User: The target is SirA, a sporulation inhibitor of replication from Priestia koreensis: MMRKYDIYLIEKEVANHYYQRAGLIFQLFKDFQQPSHIQYDELKKQVEYITKPLPIEELEDAIESAFLHTTAFFKGEKQYKLSILKTQSRARIKMYDRLISLEGIGGVDAETAFFEVLRKLNPYFLAMDFTKEQYGWLTPIKTKKFI

The starting nanobody is: DVQLVESGGGLVQAGGSLRLSCAASGFTFDDYYMYWGRQAPGKGREWVSGINFDGFFTAYASSVKGRFTISRDNAKNTLYLQMNNLKPEDTALYYCVKGPRLKLFPRLNLRGANYWGQGTQVTVSS

The predicted pose of the binder on its target:
């Protein structure tokens, strides 16, 4: 069973304004998953308007600092893998211009470790699971907003 | 039954200002994206400006950007268009248009719009 998260960095003013209504942001991205959508070019402009390019160098530095001395940590070009044997947890993180793709298999500890790194960097990461139709802010989310 | 009643049009000299209002009823106004559209003599309908349900996002046609300001008062169920530095090419019948419900970004055109007011005439003399 593979878990997949799309993670975007949302513009500060948008994130703050719609913090309690992130479902509206989620629906925009859900529509954006369909490249054949009749309004896809318009959706792309809207996504670019409310998101920020990823700070790739900061992300790479933070991930590597967190896991460099971990035995089952593997580094690639804008891509990292982490395995935690104790809980049979594996995760892979890939970074694009505006999108972080995070995949997890088995236990949840590996992807949770990546989430911890991201949430310490910036409060405005929004994680989305389009298969389960779940979403949430990675940093200091005190309330459940995923249902 | 949805009703959209525009007002505030009139005759004005180039460079002047007008403020259009649209009184809305028959629906939960603060759930809907709202538009202003216009139709000049002998031309098709043109999208002018739009505002989302809570007023946070606004958008303007390039021909009016910087001169027109859309706003809404959800407590009064009213949509506004402040039009400054008016030009003869702004002469048109202006329509209030009800948009989609609870969308972050509506369409940047009038295609598929089902509820329009009767319009208010704006005439700009040179």
């Amino acid at each position: 069973m593979m878990r997949k998260y799309d993670i975007y960095l949302i513009e500060k003013e948008v994130a703050n304004h719609y913090y309690q209504r992130a479902g509206l942001i989620f629906q925009l991205f859900k529509d954006f998953q369909q490249p054949s959508h009749i309004q896809y070019d318009e959706l792309k402009k809207q996504v670019e308007y409310i998101t920020k390019p990823l700070p790739i160098e900061e992300l790479e530095d933070a991930i590597e600092s967190a896991f460099l001395h971990t035995t089952a940590f593997f580094k690639g070009e804008k891509q990292y893998k982490l395995s935690i044997l104790k809980t049979q947890s594996r995760a892979r993180i890939k970074m694009y211009d505006r999108l972080i793709s995070l995949e997890g298999i088995g236990g949840v500890d590996a992807e949770t470790a990546f989430f911890e790194v991201l949430r310490k960097l910036n409060p405005y990461f929004l994680a989305m699971d389009f298969t389960k139709e779940q979403y949430g802010w990675l940093t200091p989310i005190k309330t459940k907003k995923f249902i | 039954d949805v009703q959209l009643v525009e007002s505030g049009g009139g005759l004005v000299q180039a460079g002047g200002s007008l403020r259009l209002s649209c009184a809305a009823s028959g629906f939960t106004f603060d759930d809907y994206y709202m538009y202003w559209g216009r139709q000049a003599p002998g031309k098709g309908r043109e999208w002018v400006s739009g505002i989302n349900f809570d007023g946070f996002f606004t958008a303007y046609a390039s021909s009016v950007k910087g001169r027109f300001t859309i706003s809404r008062d959800n407590a009064k169920n009213t949509l506004y268009l402040q039009m400054n530095n008016l030009k003869p090419e702004d002469t048109a019948l202006y329509y209030c248009v009800k948009g989609p419900r609870l969308k972050l970004f509506p369409r940047l055109n009038l295609r598929g719009a089902n509820y329009w007011g009767q319009g208010t005439q704006v005439t700009v003399s040179s």

Where do they meet?

Advisor: On a mostly helical patch. The binder's CDR2 loop gathers around target Tyr18, while CDR3 reaches from there to Gln39 and Ile50. Numbering is sequential along each chain, not an antibody scheme. Every structure and outcome here is computed, not measured.

User: In the binder, what do phenylalanine 53 to tryptophan and lysine 103 to glycine do?

Advisor: The mutant scores far below the start, with no reliable pose. Phe53 lay against target Arg21 and Leu24, and Lys103 grazed Asp31. A larger ring may crowd the site, or glycine may loosen CDR3.

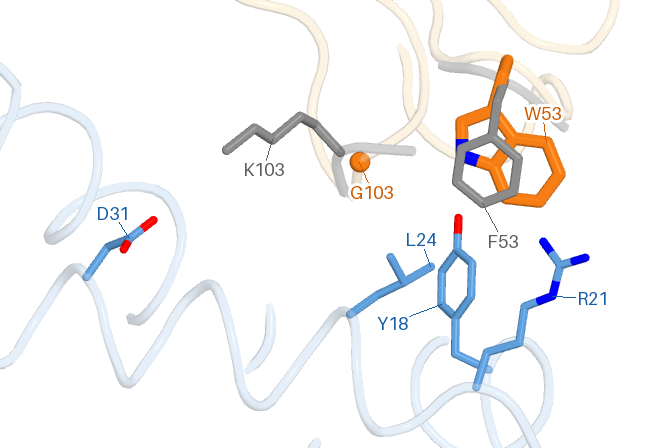
Positions 53 and 103 near target Arg21, Leu24 and Asp31, with old side chains gray, new ones orange and target residues blue. Dashes in these pictures mark polar contacts in a single prediction; the description keeps to bonds found in a majority of the models.

User: Aspartate 54 to threonine, phenylalanine 105 to tyrosine and arginine 107 to lysine?

Advisor: These rank far worse than the start, and the placement becomes uncertain. Asp54 hydrogen-bonded to target His17 and Tyr18, which threonine may not manage. Phe105 touched target Leu28 and Ile50, and Arg107 met Gln39, so any of the three could matter.

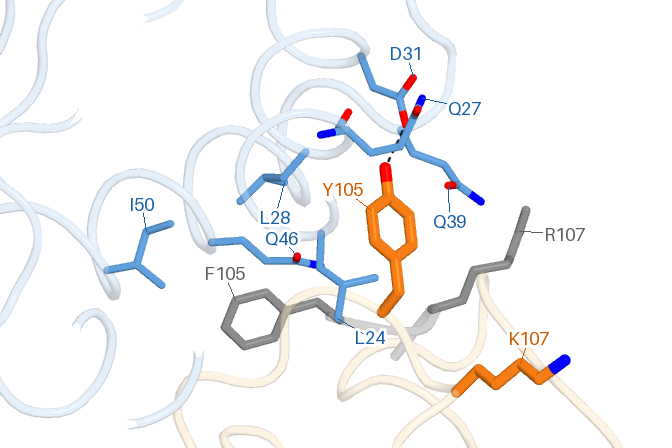
Tyr105 and Lys107 with target Leu28, Gln39 and Ile50.

User: Aspartate 54 to glutamate, with phenylalanine 57 to methionine?

Advisor: The calculation strongly disfavors them and finds no dependable pose. Glutamate keeps the charge but lengthens the reach. Methionine removes a flat ring that rested on target Val14, Tyr18, Tyr49 and Ile50.

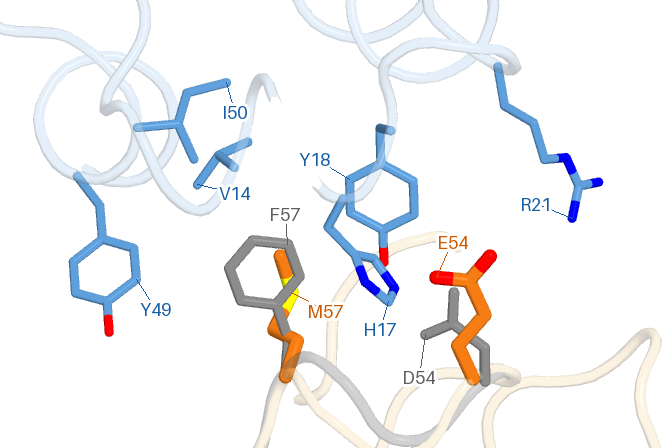
Glu54 and Met57, overlaid on the earlier pose, near target Tyr18 and Tyr49.

User: Phenylalanine 105 to leucine, arginine 107 to serine and asparagine 109 to serine?

Advisor: This mutant comes out ahead in the prediction and becomes the working design. Leu105 keeps target Gln46, Tyr49 and Ile50 but gives up Leu28. Ser107 only brushes target Gln39 and Glu42, and position 109 has no stable contact either way. Smaller side chains may let CDR3 settle, though the contacts show no clear gain.

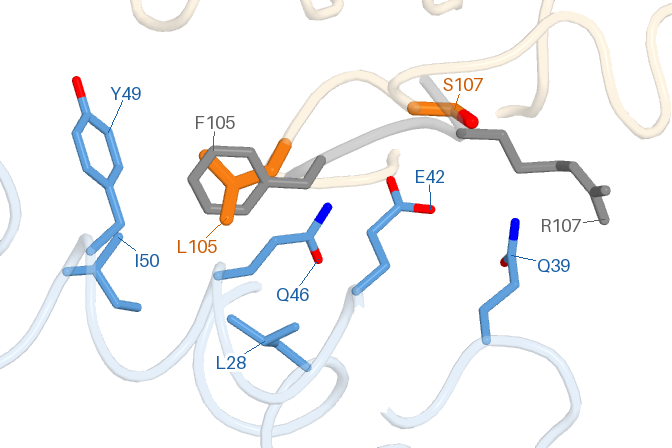
Leu105 and Ser107 with target Gln39, Gln46 and Ile50.

User: Phenylalanine 56 to leucine, proline 106 to arginine and serine 107 to isoleucine?

Advisor: They score far below the working design, without a trustworthy pose. Phe56 covered target Glu13, Val14, His17 and Tyr18, perhaps too broad a surface for leucine. Positions 106 and 107 had little contact, but losing proline could alter the loop.

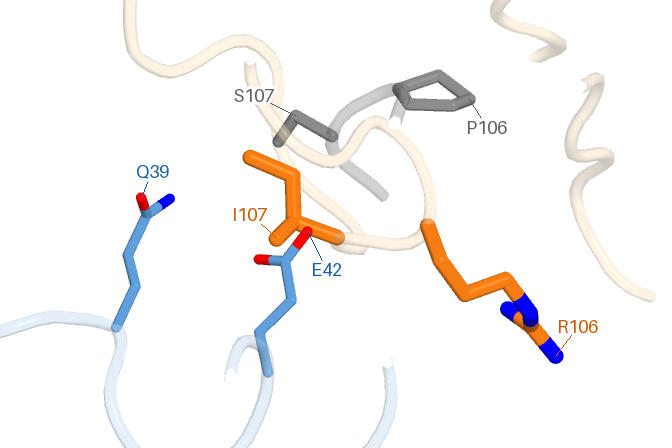
Arg106 and Ile107, overlaid on the earlier pose, near target Gln39 and Glu42.

User: Tyrosine 33 to asparagine and leucine 102 to glutamine?

Advisor: The result is a better predicted binder, so both carry forward. Leu102 merely skimmed target Arg21 and Leu24, whereas Gln102 hydrogen-bonds to Arg21, plausibly a better partner for that charged group. Binder Leu108 also gains contact with target Glu42. Position 33, in CDR1, makes no lasting contact, and its share is unknown.

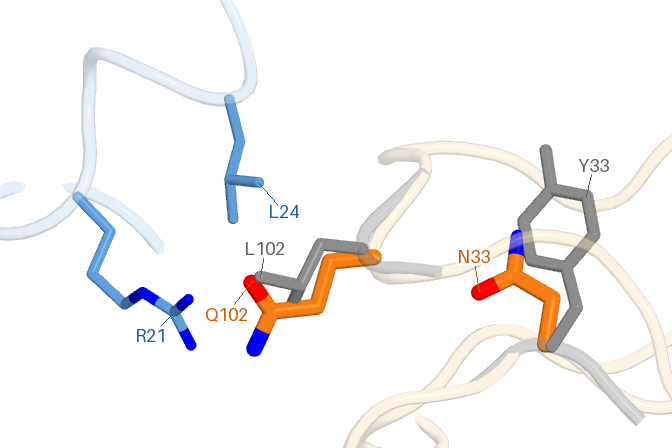
The Asn33 and Gln102 substitutions, with target Arg21 and Leu24.

User: Phenylalanine 53 to methionine and proline 106 to tyrosine?

Advisor: That pair ranks far worse. Met53 keeps target Leu24 but loses Arg21. Tyr106 leans on target Gln46, yet Gln102's hydrogen bond and Lys103's salt bridge to target Asp31 disappear, suggesting a disturbed CDR3.

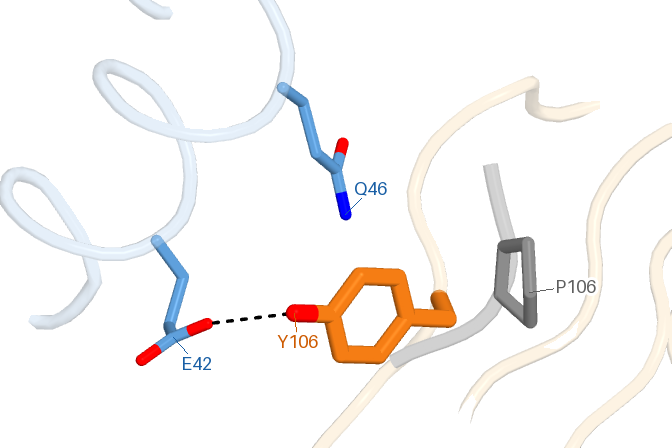
Tyr106 beside target Glu42 and Gln46.

User: Phenylalanine 53 to tryptophan, now with proline 106 to serine?

Advisor: The mutant falls far behind in the prediction. Trp53 trades target Arg21 for Tyr18, which Asp54 stops packing against. Ser106 hardly reaches the target, and Leu105 leaves Gln46 and Tyr49. Proline may matter more for loop shape than for contact.

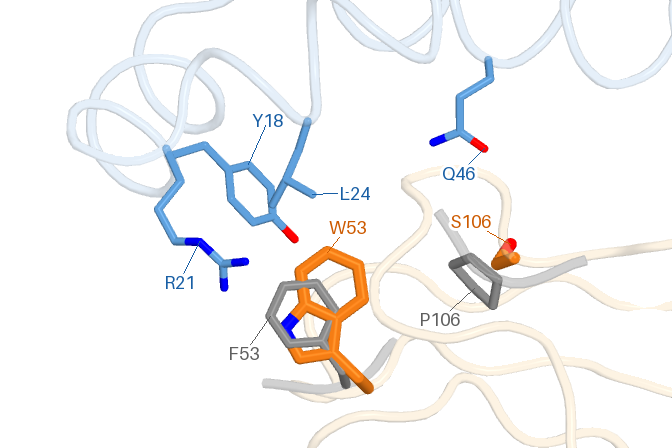
Trp53 and Ser106 with target Tyr18, Leu24 and Gln46.

User: Leucine 104 to asparagine and serine 107 to asparagine?

Advisor: These are heavily disfavored by the calculation. Leu104 nestled against target Tyr18, Leu24 and Ile25. Asn104 moves to Gln27 and Leu28 and hydrogen-bonds to target Asp31, which loses its bridge to Lys103. Asn107 stays peripheral. Vacating the hydrophobic patch probably costs more than the new bond returns.

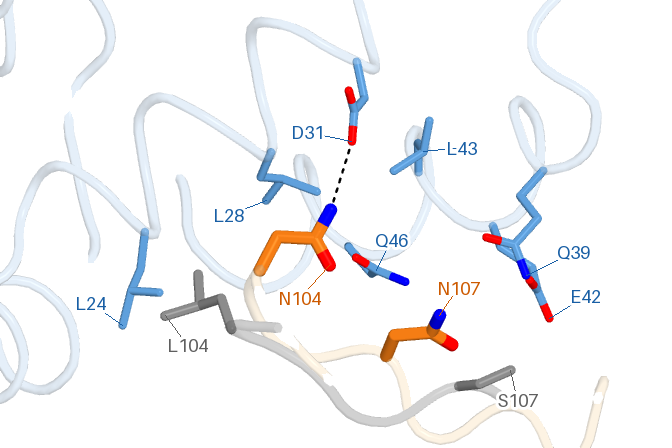
Asn104 and Asn107 with target Leu28, Asp31 and Glu42.

User: Leucine 104 to valine and serine 107 to aspartate?

Advisor: This is a poorer predicted binder than the working design. The shorter Val104 keeps target Tyr18 and Leu24 but swaps Ile25 for Leu28. Asp107 puts a negative charge near target Glu42, a likely repulsion, and Lys103's salt bridge is lost.

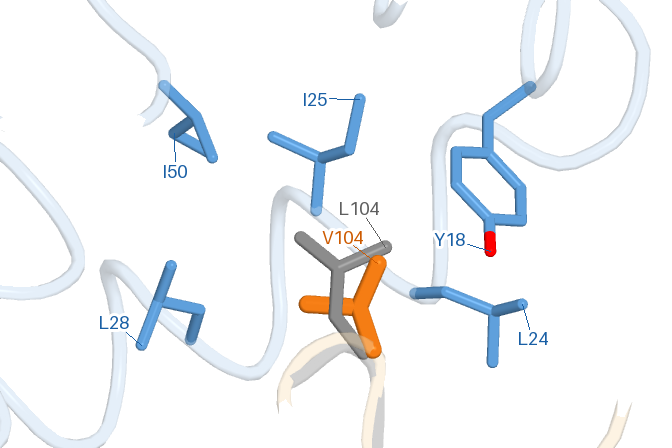
Val104 among target Tyr18, Leu24, Ile25 and Leu28.

User: Asparagine 52 to isoleucine and leucine 108 to serine?

Advisor: The mutant scores above the working design and replaces it. Both positions actually lose contacts: Ile52 gives up a hydrogen bond to target Tyr18, and Ser108 lets go of Glu42. However, Leu104's backbone now hydrogen-bonds to target Gln46, and Leu105 leaves Tyr49 while gaining Gln39 and Glu42. The benefit may come from CDR3 reseating.

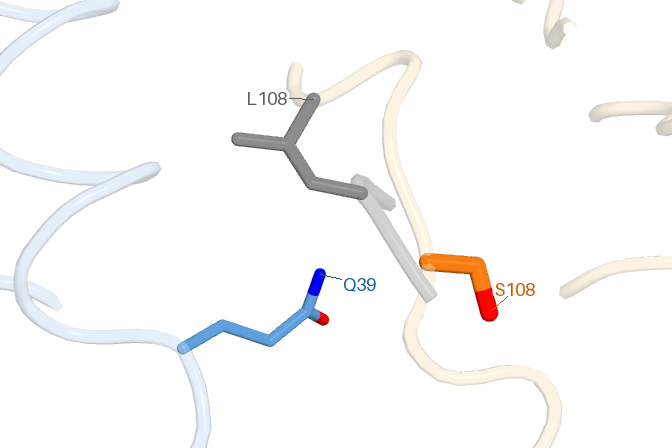
Ser108 near target Gln39, with the old binder overlaid on the new pose.

User: Phenylalanine 56 to threonine and phenylalanine 57 to leucine?

Advisor: They rank far worse, leaving no credible pose. The two rings spanned target Val14, His17, Tyr18, Tyr49 and Ile50, a surface that smaller side chains probably cannot cover.

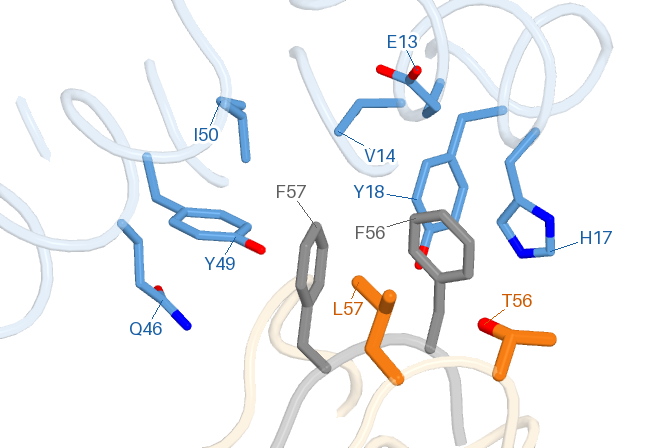
Thr56 and Leu57 with target Val14, Tyr18 and Tyr49.

User: Aspartate 54 to leucine and phenylalanine 56 to isoleucine?

Advisor: The prediction puts them far behind, with the docking unresolved. Leucine cannot make Asp54's hydrogen bonds or the salt bridge it now forms with target Arg21. Isoleucine also removes the ring beside target His17 and Tyr18.

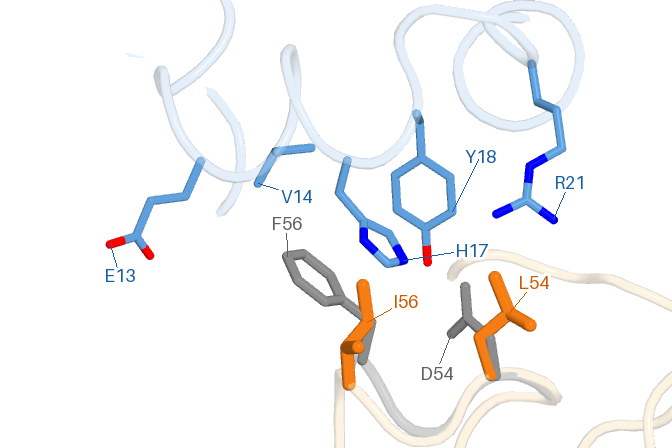
Leu54 and Ile56, overlaid on the earlier pose, near target His17, Tyr18 and Arg21.

User: Isoleucine 52 to valine and lysine 103 to tyrosine?

Advisor: This is a much poorer predicted binder. Val52, like isoleucine, just grazes target Tyr18. Lys103 sat lightly by target Gln27 and Asp31, but Tyr103 lands on Glu42, Leu43 and Gln46. The pose shifts and Asp54 loses its bond to Tyr18, so the new packing may come at CDR2's expense.

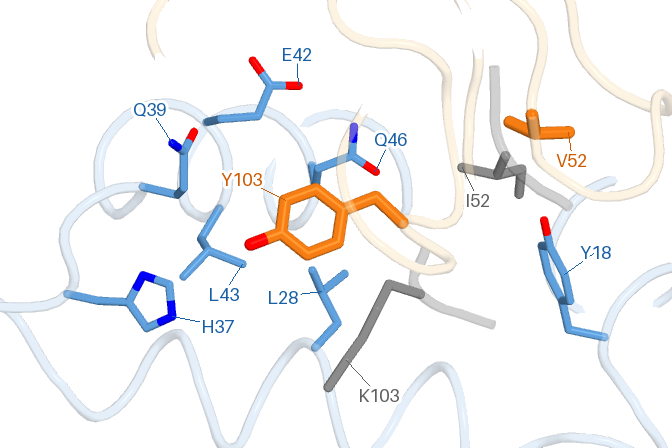
Val52 and Tyr103 with target Tyr18, Leu43 and Gln46.

User: Phenylalanine 56 to leucine and leucine 105 to lysine?

Advisor: The mutant scores far below the working design and cannot be placed reliably. Besides losing the Phe56 ring, it puts a charge where Leu105 fitted against target Gln39, Glu42, Leu43 and Gln46. Burying lysine there could be costly, even near a glutamate.

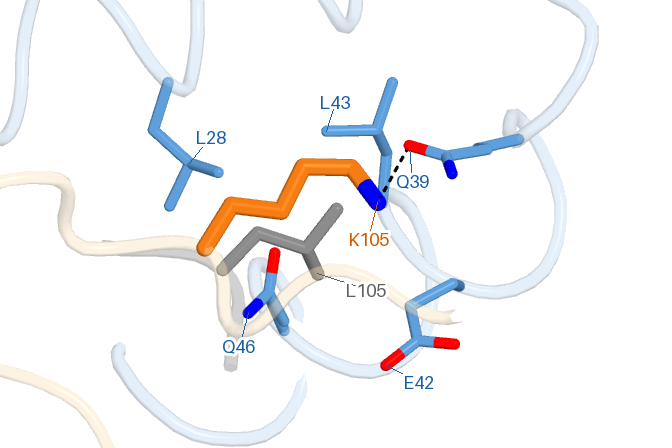
Lys105 with target Gln39, Glu42, Leu43 and Gln46.

User: Aspartate 54 to phenylalanine and leucine 105 to phenylalanine?

Advisor: The calculation strongly disfavors these, and no convincing pose emerges. Phe54 cannot supply aspartate's polar bonds to target His17, Tyr18 and Arg21. Phe105 was accommodated at the start, though it may suit the reseated loop less well.

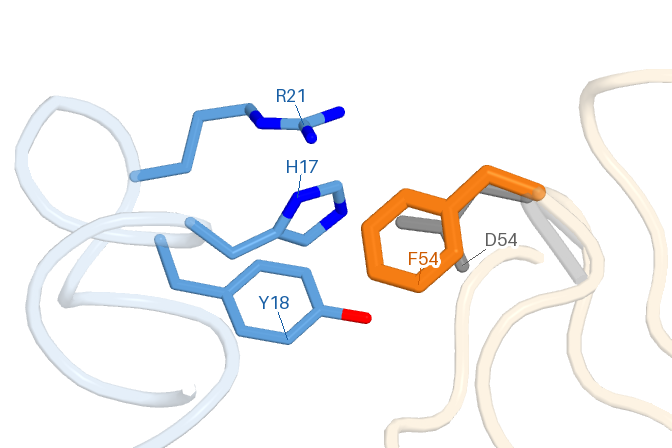
Phe54, overlaid on the earlier pose, near target His17, Tyr18 and Arg21.

User: Which design is best overall?

Advisor: The working design carrying Asn33, Ile52, Gln102, Leu105, Ser107, Ser108 and Ser109. It ranks far better than the start, with a confidently predicted interface: DVQLVESGGGLVQAGGSLRLSCAASGFTFDDYNMYWGRQAPGKGREWVSGIIFDGFFTAYASSVKGRFTISRDNAKNTLYLQMNNLKPEDTALYYCVKGPRQKLLPSSSLRGANYWGQGTQVTVSS

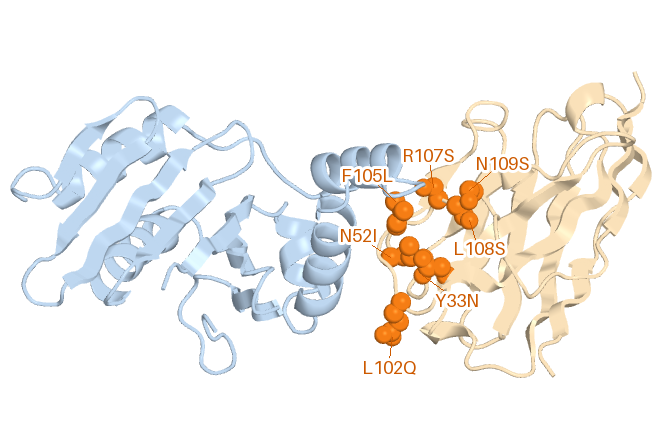
The final complex, target pale blue and binder pale orange, with substituted side chains as orange spheres.

User: What does this target want from a binder?

Advisor: The predictions favor Asp54 bonding to target His17, Tyr18 and Arg21, flanked by aromatic rings: Phe53 on target Leu24, Phe56 on Val14, His17 and Tyr18, and Phe57 on Val14, Tyr49 and Ile50. In CDR3, they favor hydrophobic Leu104 on target Tyr18, Leu24 and Ile25, and Leu105 against Leu43 and Gln46. Backbone hydrogen bonds from binder 104 and 107 to target Gln46 and Gln39 add support, with small serines at 107 to 109.

They disfavor mutants that replace Asp54, those rings or Pro106, make 104 polar or shorter, or put an acid near target Glu42. Because substitutions always came in groups, each single-position preference remains an inference.